Changing a minibinder against a phage tail protein

The target is a phage tail protein from Alphaproteobacteria.

Target sequence: MKDATERLTLTRLRIHAGNYEAEVSGADGATAAPEVVVLHQSLPLPGVTFARAGAGGGWLLRAPIPPELLSDGVQSFLVKDELTGDTLDAFAIVAGTPLEDDIRAEVALLREELDLLKRAFRRHVKETAG

Starting binder sequence: QEELFENELILMFIKLAYLKKYASSDLREEIEELMEEVVEFFIEVFGDGSSDIEIFYKLLEEAQ

This is the structural model for those sequences.
């Protein structure tokens, strides 16, 4: 559906051999590549490229993942439409299979982080209620 | 400001979805509960009609 808002659609194709690859469509037959970035820790990855996807007119996005990011823990990434701020995809990469104790520790940390975010937000709402 | 909450919640969700694939059954259940809490909090912050909630549904479907 072509809508009045011209929202981009992104379909992840693969994460393979150090590259995130996806197809981007929904732009109004634009001749210029879509303004999509891949973020790690809020910073755009370098070297993201776009190519026309066959005769139909979508775009193939390729983002090389720097090898140094694949060392420890879970590395997570956001794929954003830079013009609208929409999050089009999100993915994680981990070197190897996590051990049960590592999973348990990470879950505990994420639970604490969520609790901190909830307290911060609810305090903000209370301070602006007026 | 709200973009920072959105990004943090999405990042928490994808980490949990990844870890869920490798967790034992008792830890998997705990992870699923936390993932639900993340989505519930996202709705509290942004509303259930937000177009941004769709990324969570996409990620949840992929985590099945």
């Amino acid at each position: 559906m072509k809508d009045a808002t011209e929202r981009l659609t992104l379909t992840r194709l693969r994460i393979h051999a150090g590259n995130y690859e996806a197809e981007v469509s929904g732009a109004d037959g634009a001749t210029a590549a879509p303004e999509v970035v891949v973020l790690h820790q809020s910073l755009p990855l370098p070297g993201v490229t776009f190519a026309r996807a066959g005769a139909g007119g979508g775009w193939l996005l390729r983002a090389p993942i720097p090898p140094e990011l694949l060392s420890d823990g879970v590395q997570s990434f956001l794929v954003k439409d830079e013009l609208t701020g929409d999050t089009l995809d999100a993915f994680a990469i981990v070197a190897g299979t996590p051990l049960e104790d590592d999973i348990r520790a990470e879950v505990a940390l994420l639970r604490e982080e969520l609790d901190l975010l909830k307290r911060a937000f609810r305090r903000h709402v209370k301070e602006t209620a007026g | 400001q709200e973009e920072l909450f959105e990004n943090e919640l999405i990042l928490m969700f994808i980490k949990l979805a990844y870890l869920k694939k490798y967790a034992s059954s008792d830890l998997r259940e705990e992870i699923e509960e936390l993932m639900e809490e993340v989505v519930e909090f996202f709705i509290e912050v942004f509303g259930d009609g937000s177009s941004d909630i769709e990324i969570f549904y996409k990620l949840l479907e992929e985590a099945q």

Every structure and outcome here is a computed prediction, and none comes from a laboratory measurement.

1. The binder's Val38, in helix 2, rests against target Leu114. Should we worry that Val38Ile might wreck binding? Prediction: No, it seems to leave binding alone. Isoleucine meets the same leucine, so its extra carbon apparently adds little. The starting sequence remains the working design, the one we change and compare each mutant against.

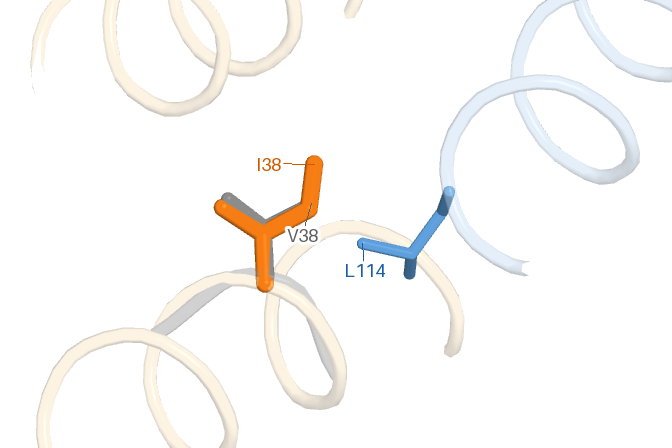
Val38Ile beside target Leu114, with the old side chain gray, the new one orange and the target's residues blue. Throughout, dashed lines are the polar contacts of just the one model drawn; the description keeps to bonds found in a majority of the models.

2. In binder helix 1, Glu6 grazes target Thr87, and Met12 lies against target Glu113, Leu114 and Leu117; Ile53, in helix 3, has no lasting contact. How does Glu6Lys/Met12Ile/Ile53Leu alter recognition of the target? Prediction: Recognition is essentially unchanged. Ile12 trades Leu117 for Leu110, plausibly an even hydrophobic exchange, while Lys6 and Leu53 stay clear of the target.

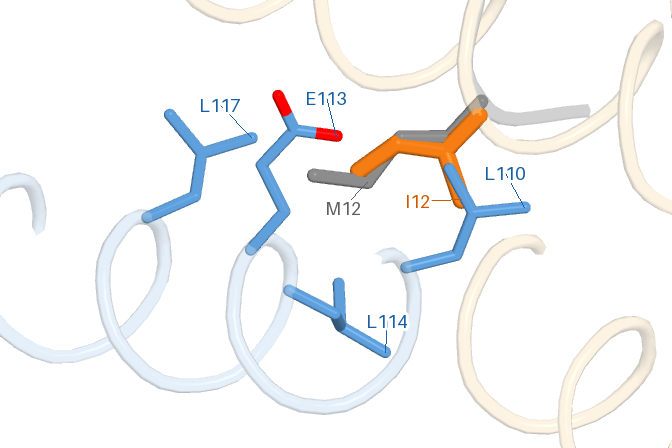
Met12Ile with target Leu110, Glu113, Leu114 and Leu117.

3. Take binder Met12 by itself, against that same stretch of target helix. What is the binding outcome of Met12Ile? Prediction: No meaningful shift. Isoleucine again reaches target Leu110 and lets go of Leu117, which binder Glu8 now touches. This leucine-rich surface seems to accept either hydrophobic shape.

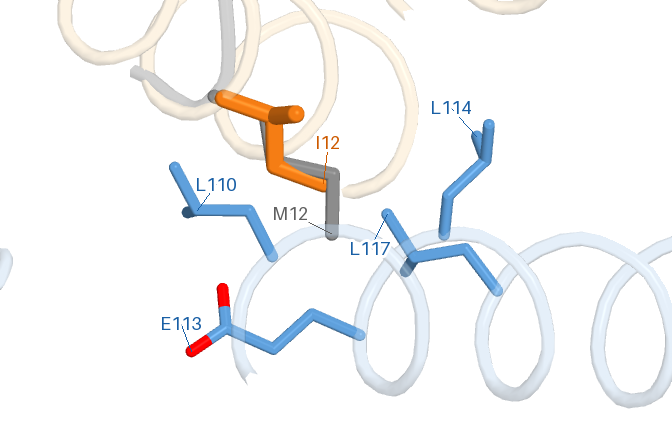
Met12Ile alone, near target Leu110, Glu113, Leu114 and Leu117.

4. Ser51, in binder helix 3, hydrogen-bonds to target Arg7. Does Ser51Gln give the target a stronger partner than the working design? Prediction: No, an equivalent one. Glutamine leans on Arg7 without the hydrogen bond, and binder Asp52 gains a salt bridge to that arginine, perhaps compensating.

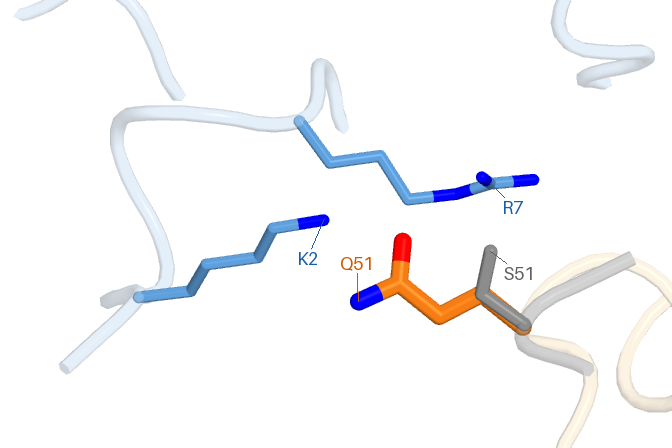
Ser51Gln with target Lys2 and Arg7.

5. Binder Glu6 skims target Thr87, Met12 meets the target's leucines, and Glu30, in helix 2, touches target Val107 and pairs with Arg111. Can Glu6Ile/Met12Phe/Glu30Lys out-bind the working design? Prediction: No, it ties. Ile6 makes no stable contact, and Phe12 covers target Leu110, Glu113 and Leu114. Lys30 loses the salt bridge and approaches the similarly charged target Arg104, so either that costs little or the other changes offset it.

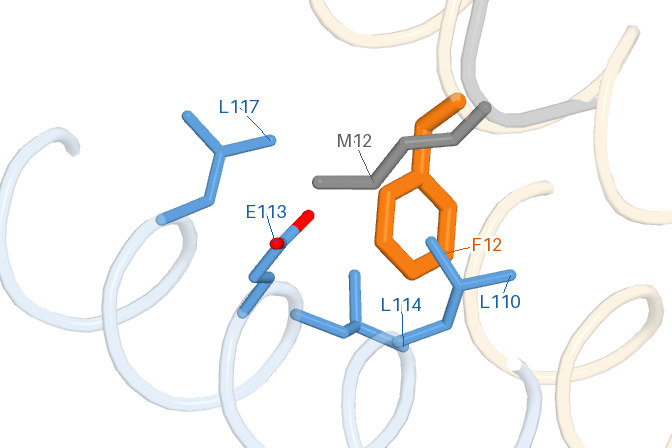
Met12Phe against target Leu110, Glu113, Leu114 and Leu117.

6. In binder helix 1, Asn7 touches target Leu78 and hydrogen-bonds to Lys80, Met12 contacts target Glu113, Leu114 and Leu117, and Ile14 sits on target strand residues Ser76, Ala90 and Phe91. Is Asn7Asp/Met12Ile/Ile14Val a better binder than the working design? Prediction: Yes, it is the better binder.

Asp7 keeps Leu78 and forms a salt bridge with Lys80. Ile12 shifts toward Leu110 as before, and the smaller Val14 retains Ala90 and Phe91. The new charge pair is a plausible reason, but we cannot separate the contributions; we know only that Met12Ile alone makes no predicted difference. This mutant becomes the working design.

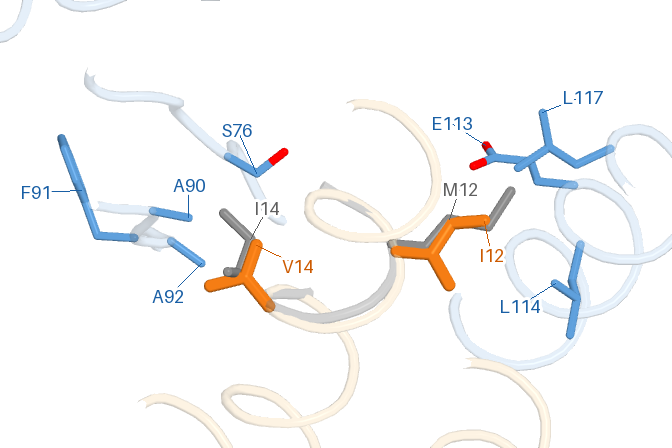
Met12Ile and Ile14Val with target Ser76, Ala90, Phe91, Ala92, Glu113, Leu114 and Leu117.

7. Tyr22, at the end of binder helix 1, lies on target loop residues Thr97 and Pro98. Might Tyr22Lys damage binding? Prediction: No, binding looks undisturbed. Lysine keeps only Pro98, which suggests that the aromatic ring is dispensable.

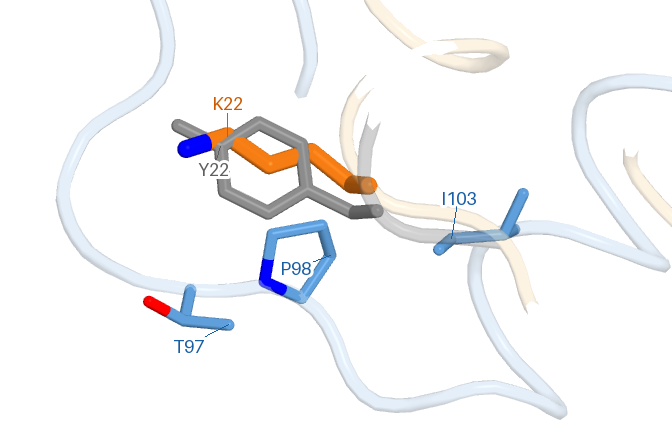
Tyr22Lys near target Thr97, Pro98 and Ile103.

8. Binder Phe5, in helix 1, meets target Leu117, Ala120 and Phe121. In helix 2, Glu30 now only grazes target Arg111, and Phe41 contacts target Leu117, Lys118 and Phe121. What does Phe5Met/Glu30Asp/Phe41Pro do to recognition? Prediction: Recognition stays about the same. Met5 touches Phe121 and His124, Asp30 stays marginal, and Pro41 retains only Lys118. Losing both rings and putting proline in a helix would ordinarily be costly, and the contacts do not explain the tolerance.

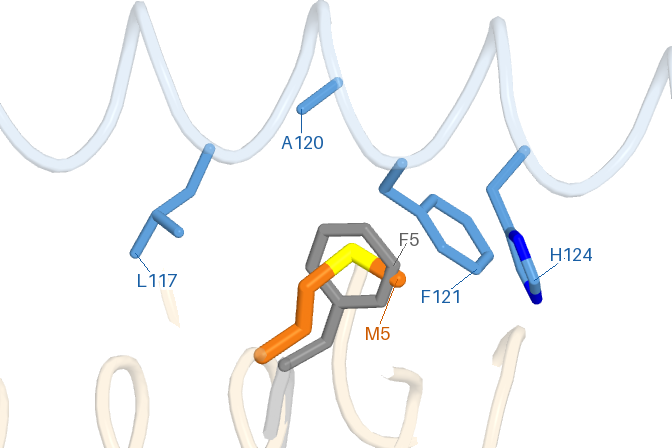
Phe5Met with target Leu117, Ala120, Phe121 and His124.

9. Leu27, early in binder helix 2, nestles against target Glu100, Ile103 and Arg104. What follows for binding from Leu27Phe? Prediction: No appreciable change. The ring gives up Glu100 and reaches Val107, apparently relocating the hydrophobic contact without improving it.

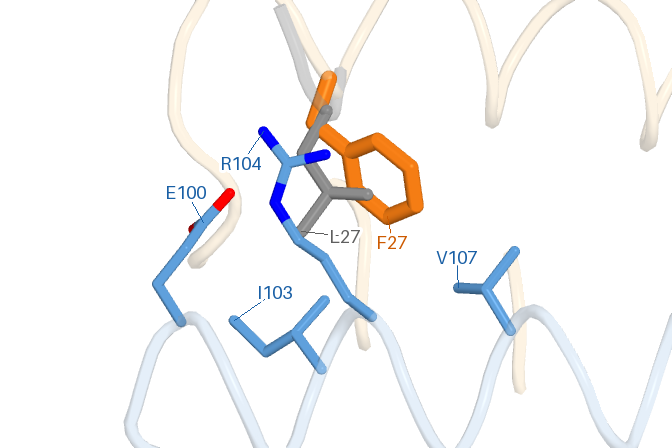
Leu27Phe beside target Glu100, Ile103, Arg104 and Val107.

10. Lys58, in binder helix 3, forms a salt bridge with target Asp89 but also sits near the positive target Arg12. Does Lys58Asp make a stronger partner? Prediction: No, a comparable one. Aspartate has no lasting contact with the target. An attraction and a repulsion disappear together and may roughly cancel.

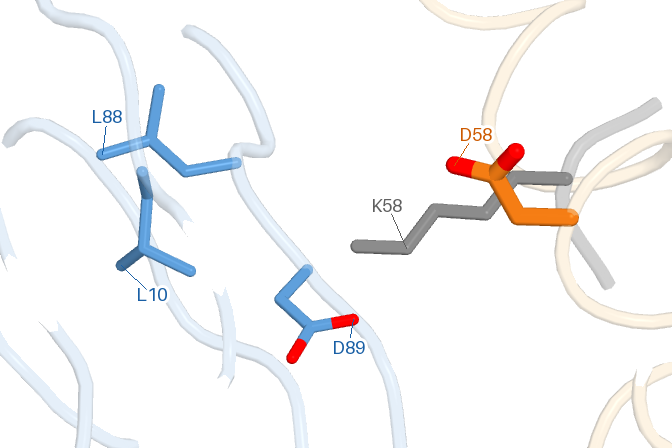
Lys58Asp with target Leu10, Leu88 and Asp89.

11. Leu16, in binder helix 1, touches target Leu110. Can Leu16Gln out-bind the working design? Prediction: No, the two are level. Polar glutamine hardly reaches Leu110, but binder Ile12 also covers that leucine, which may make the loss affordable.

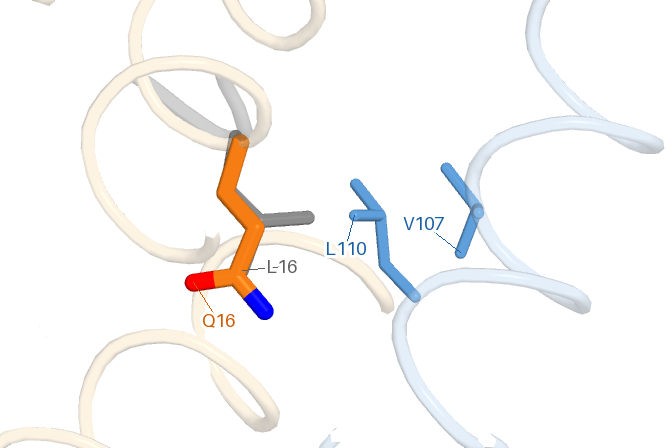
Leu16Gln near target Val107 and Leu110.

12. Along binder helix 2, Leu34 lies against target Arg111, Val38 rests on target Leu114, and Glu44 brushes target Phe121. Is Leu34Trp/Val38Asp/Glu44Arg a better binder than the working design? Prediction: No, it is a poorer binder, and we leave it behind.

Trp34 adds contact with Val107, and Arg44 stays marginal. Asp38 pairs with target Lys118, while binder Glu37 loses its own bridge to that lysine. Asp38 also puts a charge against Leu114, where valine and isoleucine both suit the surface. That mismatch may be the cost, though the bulky tryptophan or the charge reversal at 44 could contribute.

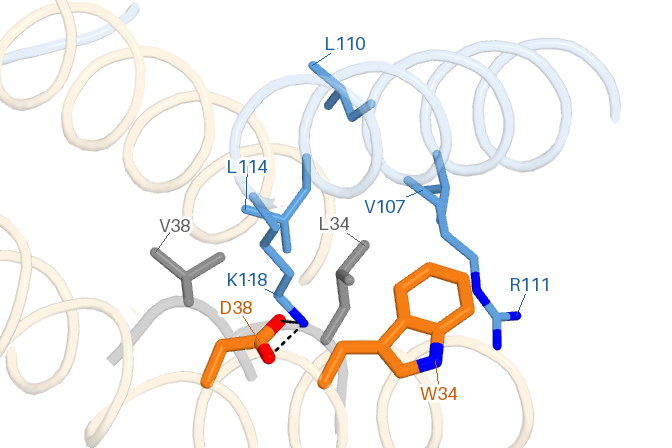
Leu34Trp and Val38Asp with target Val107, Leu110, Arg111, Leu114 and Lys118.

13. Leu11, in binder helix 1, sits on target strand residues Ser76 and Leu78. Should we fear for binding with Leu11Asn? Prediction: No, the change should enhance it. Asparagine keeps both contacts and adds a hydrogen bond to Ser76. Its amide probably gives the serine's hydroxyl a partner that leucine cannot supply. This mutant becomes the working design.

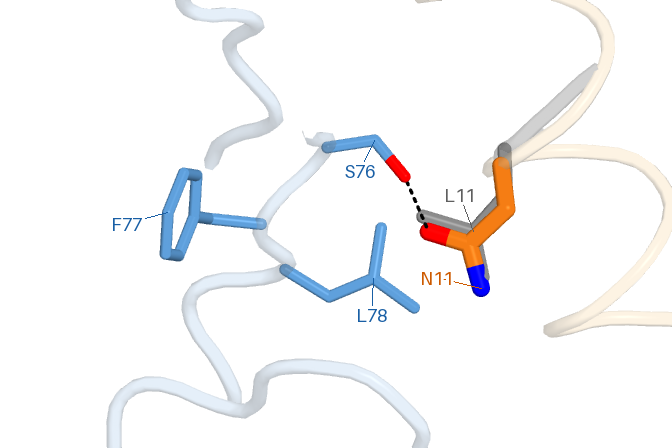
Leu11Asn beside target Ser76, Phe77 and Leu78.

14. Glu2, at the start of binder helix 1, has no settled contact; Val45, in helix 2, touches target Phe121; and Ile55, in helix 3, touches target Asp89. How does Glu2Asp/Val45Ala/Ile55Leu affect recognition? Prediction: Recognition holds steady. Asp2 skims Phe121 and His124, Ala45 still meets Phe121, and Leu55 adds Thr87. These conservative changes seem to preserve the existing fit.

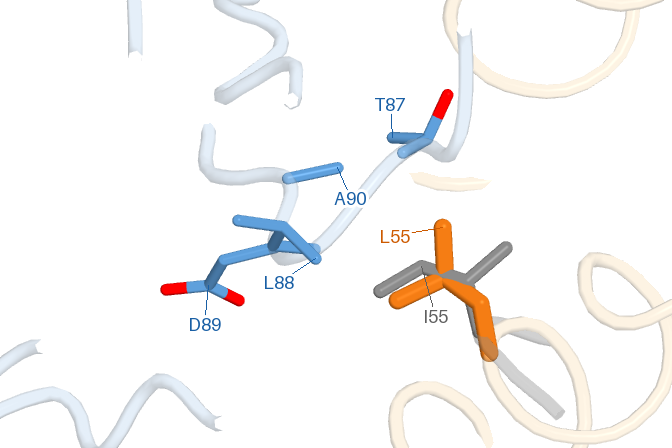
Ile55Leu with target Thr87, Leu88, Asp89 and Ala90.

15. Binder Glu2 is free of the target, Ile12 fits against target Leu110, Glu113 and Leu114, and Glu44 now forms a salt bridge with target Arg122. What is the binding outcome of Glu2Gln/Ile12Tyr/Glu44Asp? Prediction: A large reduction, so the working design stands.

Gln2 remains free, Tyr12 keeps the old contacts and adds Leu117, and the shorter Asp44 loses the bridge. Phenylalanine at 12 is tolerated in mutant 5, so ring size alone is a weak explanation. Tyrosine's hydroxyl among leucines and the lost bridge are both suspects, but the contacts do not account for so large a drop.

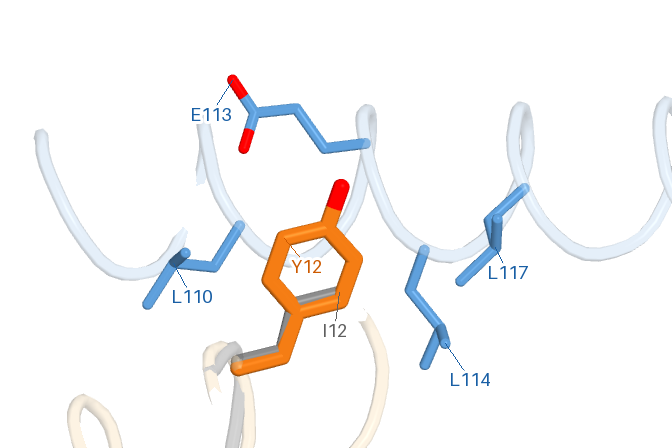
Ile12Tyr against target Leu110, Glu113, Leu114 and Leu117.

16. In binder helix 1, Tyr18 lies on target Ala92 and Val94, and Tyr22 on target Thr97 and Pro98; Ser25, opening helix 2, makes no regular contact. Does Tyr18Ala/Tyr22Leu/Ser25Pro offer the target a stronger partner? Prediction: No, an equally matched one. Ala18 only skirts the surface, and Pro25 stays off it. Leu22 touches Val94 and Pro98, perhaps covering some of what Tyr18 vacates.

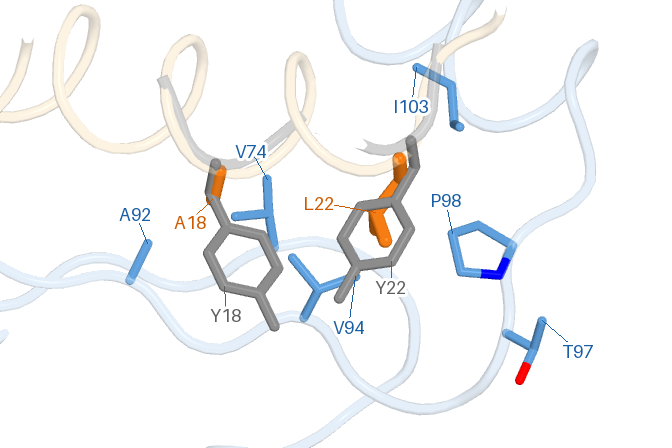
Tyr22Leu and Tyr18Ala with target Val74, Ala92, Val94, Thr97, Pro98 and Ile103.

17. Binder Tyr22 still rests on target Thr97 and Pro98. With Asn11 in place, can Tyr22Lys out-bind the working design? Prediction: No, it draws level. Lysine makes only glancing contact with target Pro98, Glu100 and Ile103, again suggesting that little depends on this side chain.

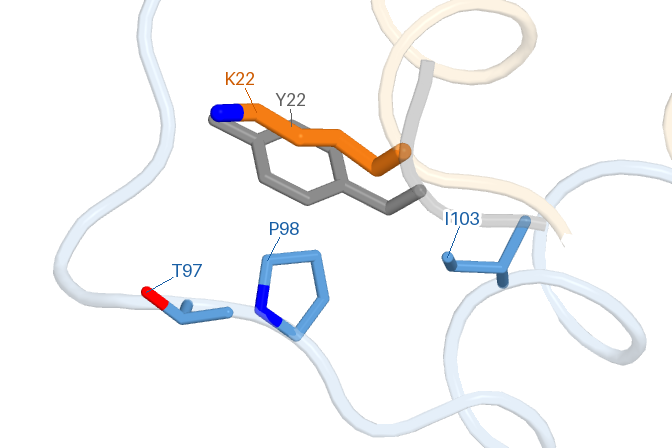
Tyr22Lys beside target Thr97, Pro98 and Ile103.

The best design overall is mutant 13, which carries Asn7Asp/Leu11Asn/Met12Ile/Ile14Val. It is predicted to bind better than the starting design, and its interface is modelled with confidence.

Final binder sequence: QEELFEDELINIFVKLAYLKKYASSDLREEIEELMEEVVEFFIEVFGDGSSDIEIFYKLLEEAQ

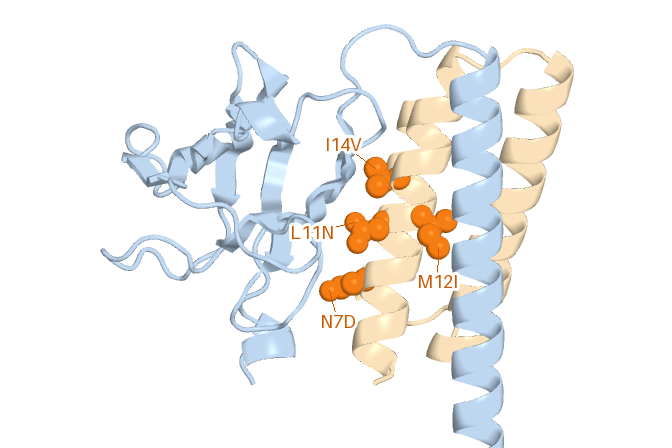
The whole final complex, with the target pale blue, the binder pale orange and the side chains that differ from the start as orange spheres.

What, then, does this target want? On its strands, the predictions favor polar partners offered by binder helix 1. The clearest case is asparagine at 11, hydrogen-bonded to target Ser76. Aspartate at 7, facing target Lys80, and valine at 14, over target Ala90 and Phe91, are favored as part of a combination.

Along the target's helix, the predictions favor hydrophobic side chains: isoleucine or methionine at binder position 12 against the leucines, valine or isoleucine at 38 against Leu114, and leucine or phenylalanine at 27 against Ile103. Binder Glu37 and Glu44 border this surface, pairing with target Arg111, Lys118 and Arg122. Binder positions 16, 22, 51 and 58 appear more forgiving.

The predictions argue against Leu34Trp/Val38Asp/Glu44Arg and, more strongly, Glu2Gln/Ile12Tyr/Glu44Asp. Each sets a polar or charged group against the target's leucines and also replaces Glu44, so although neither feature is tested alone, both are prudent to avoid.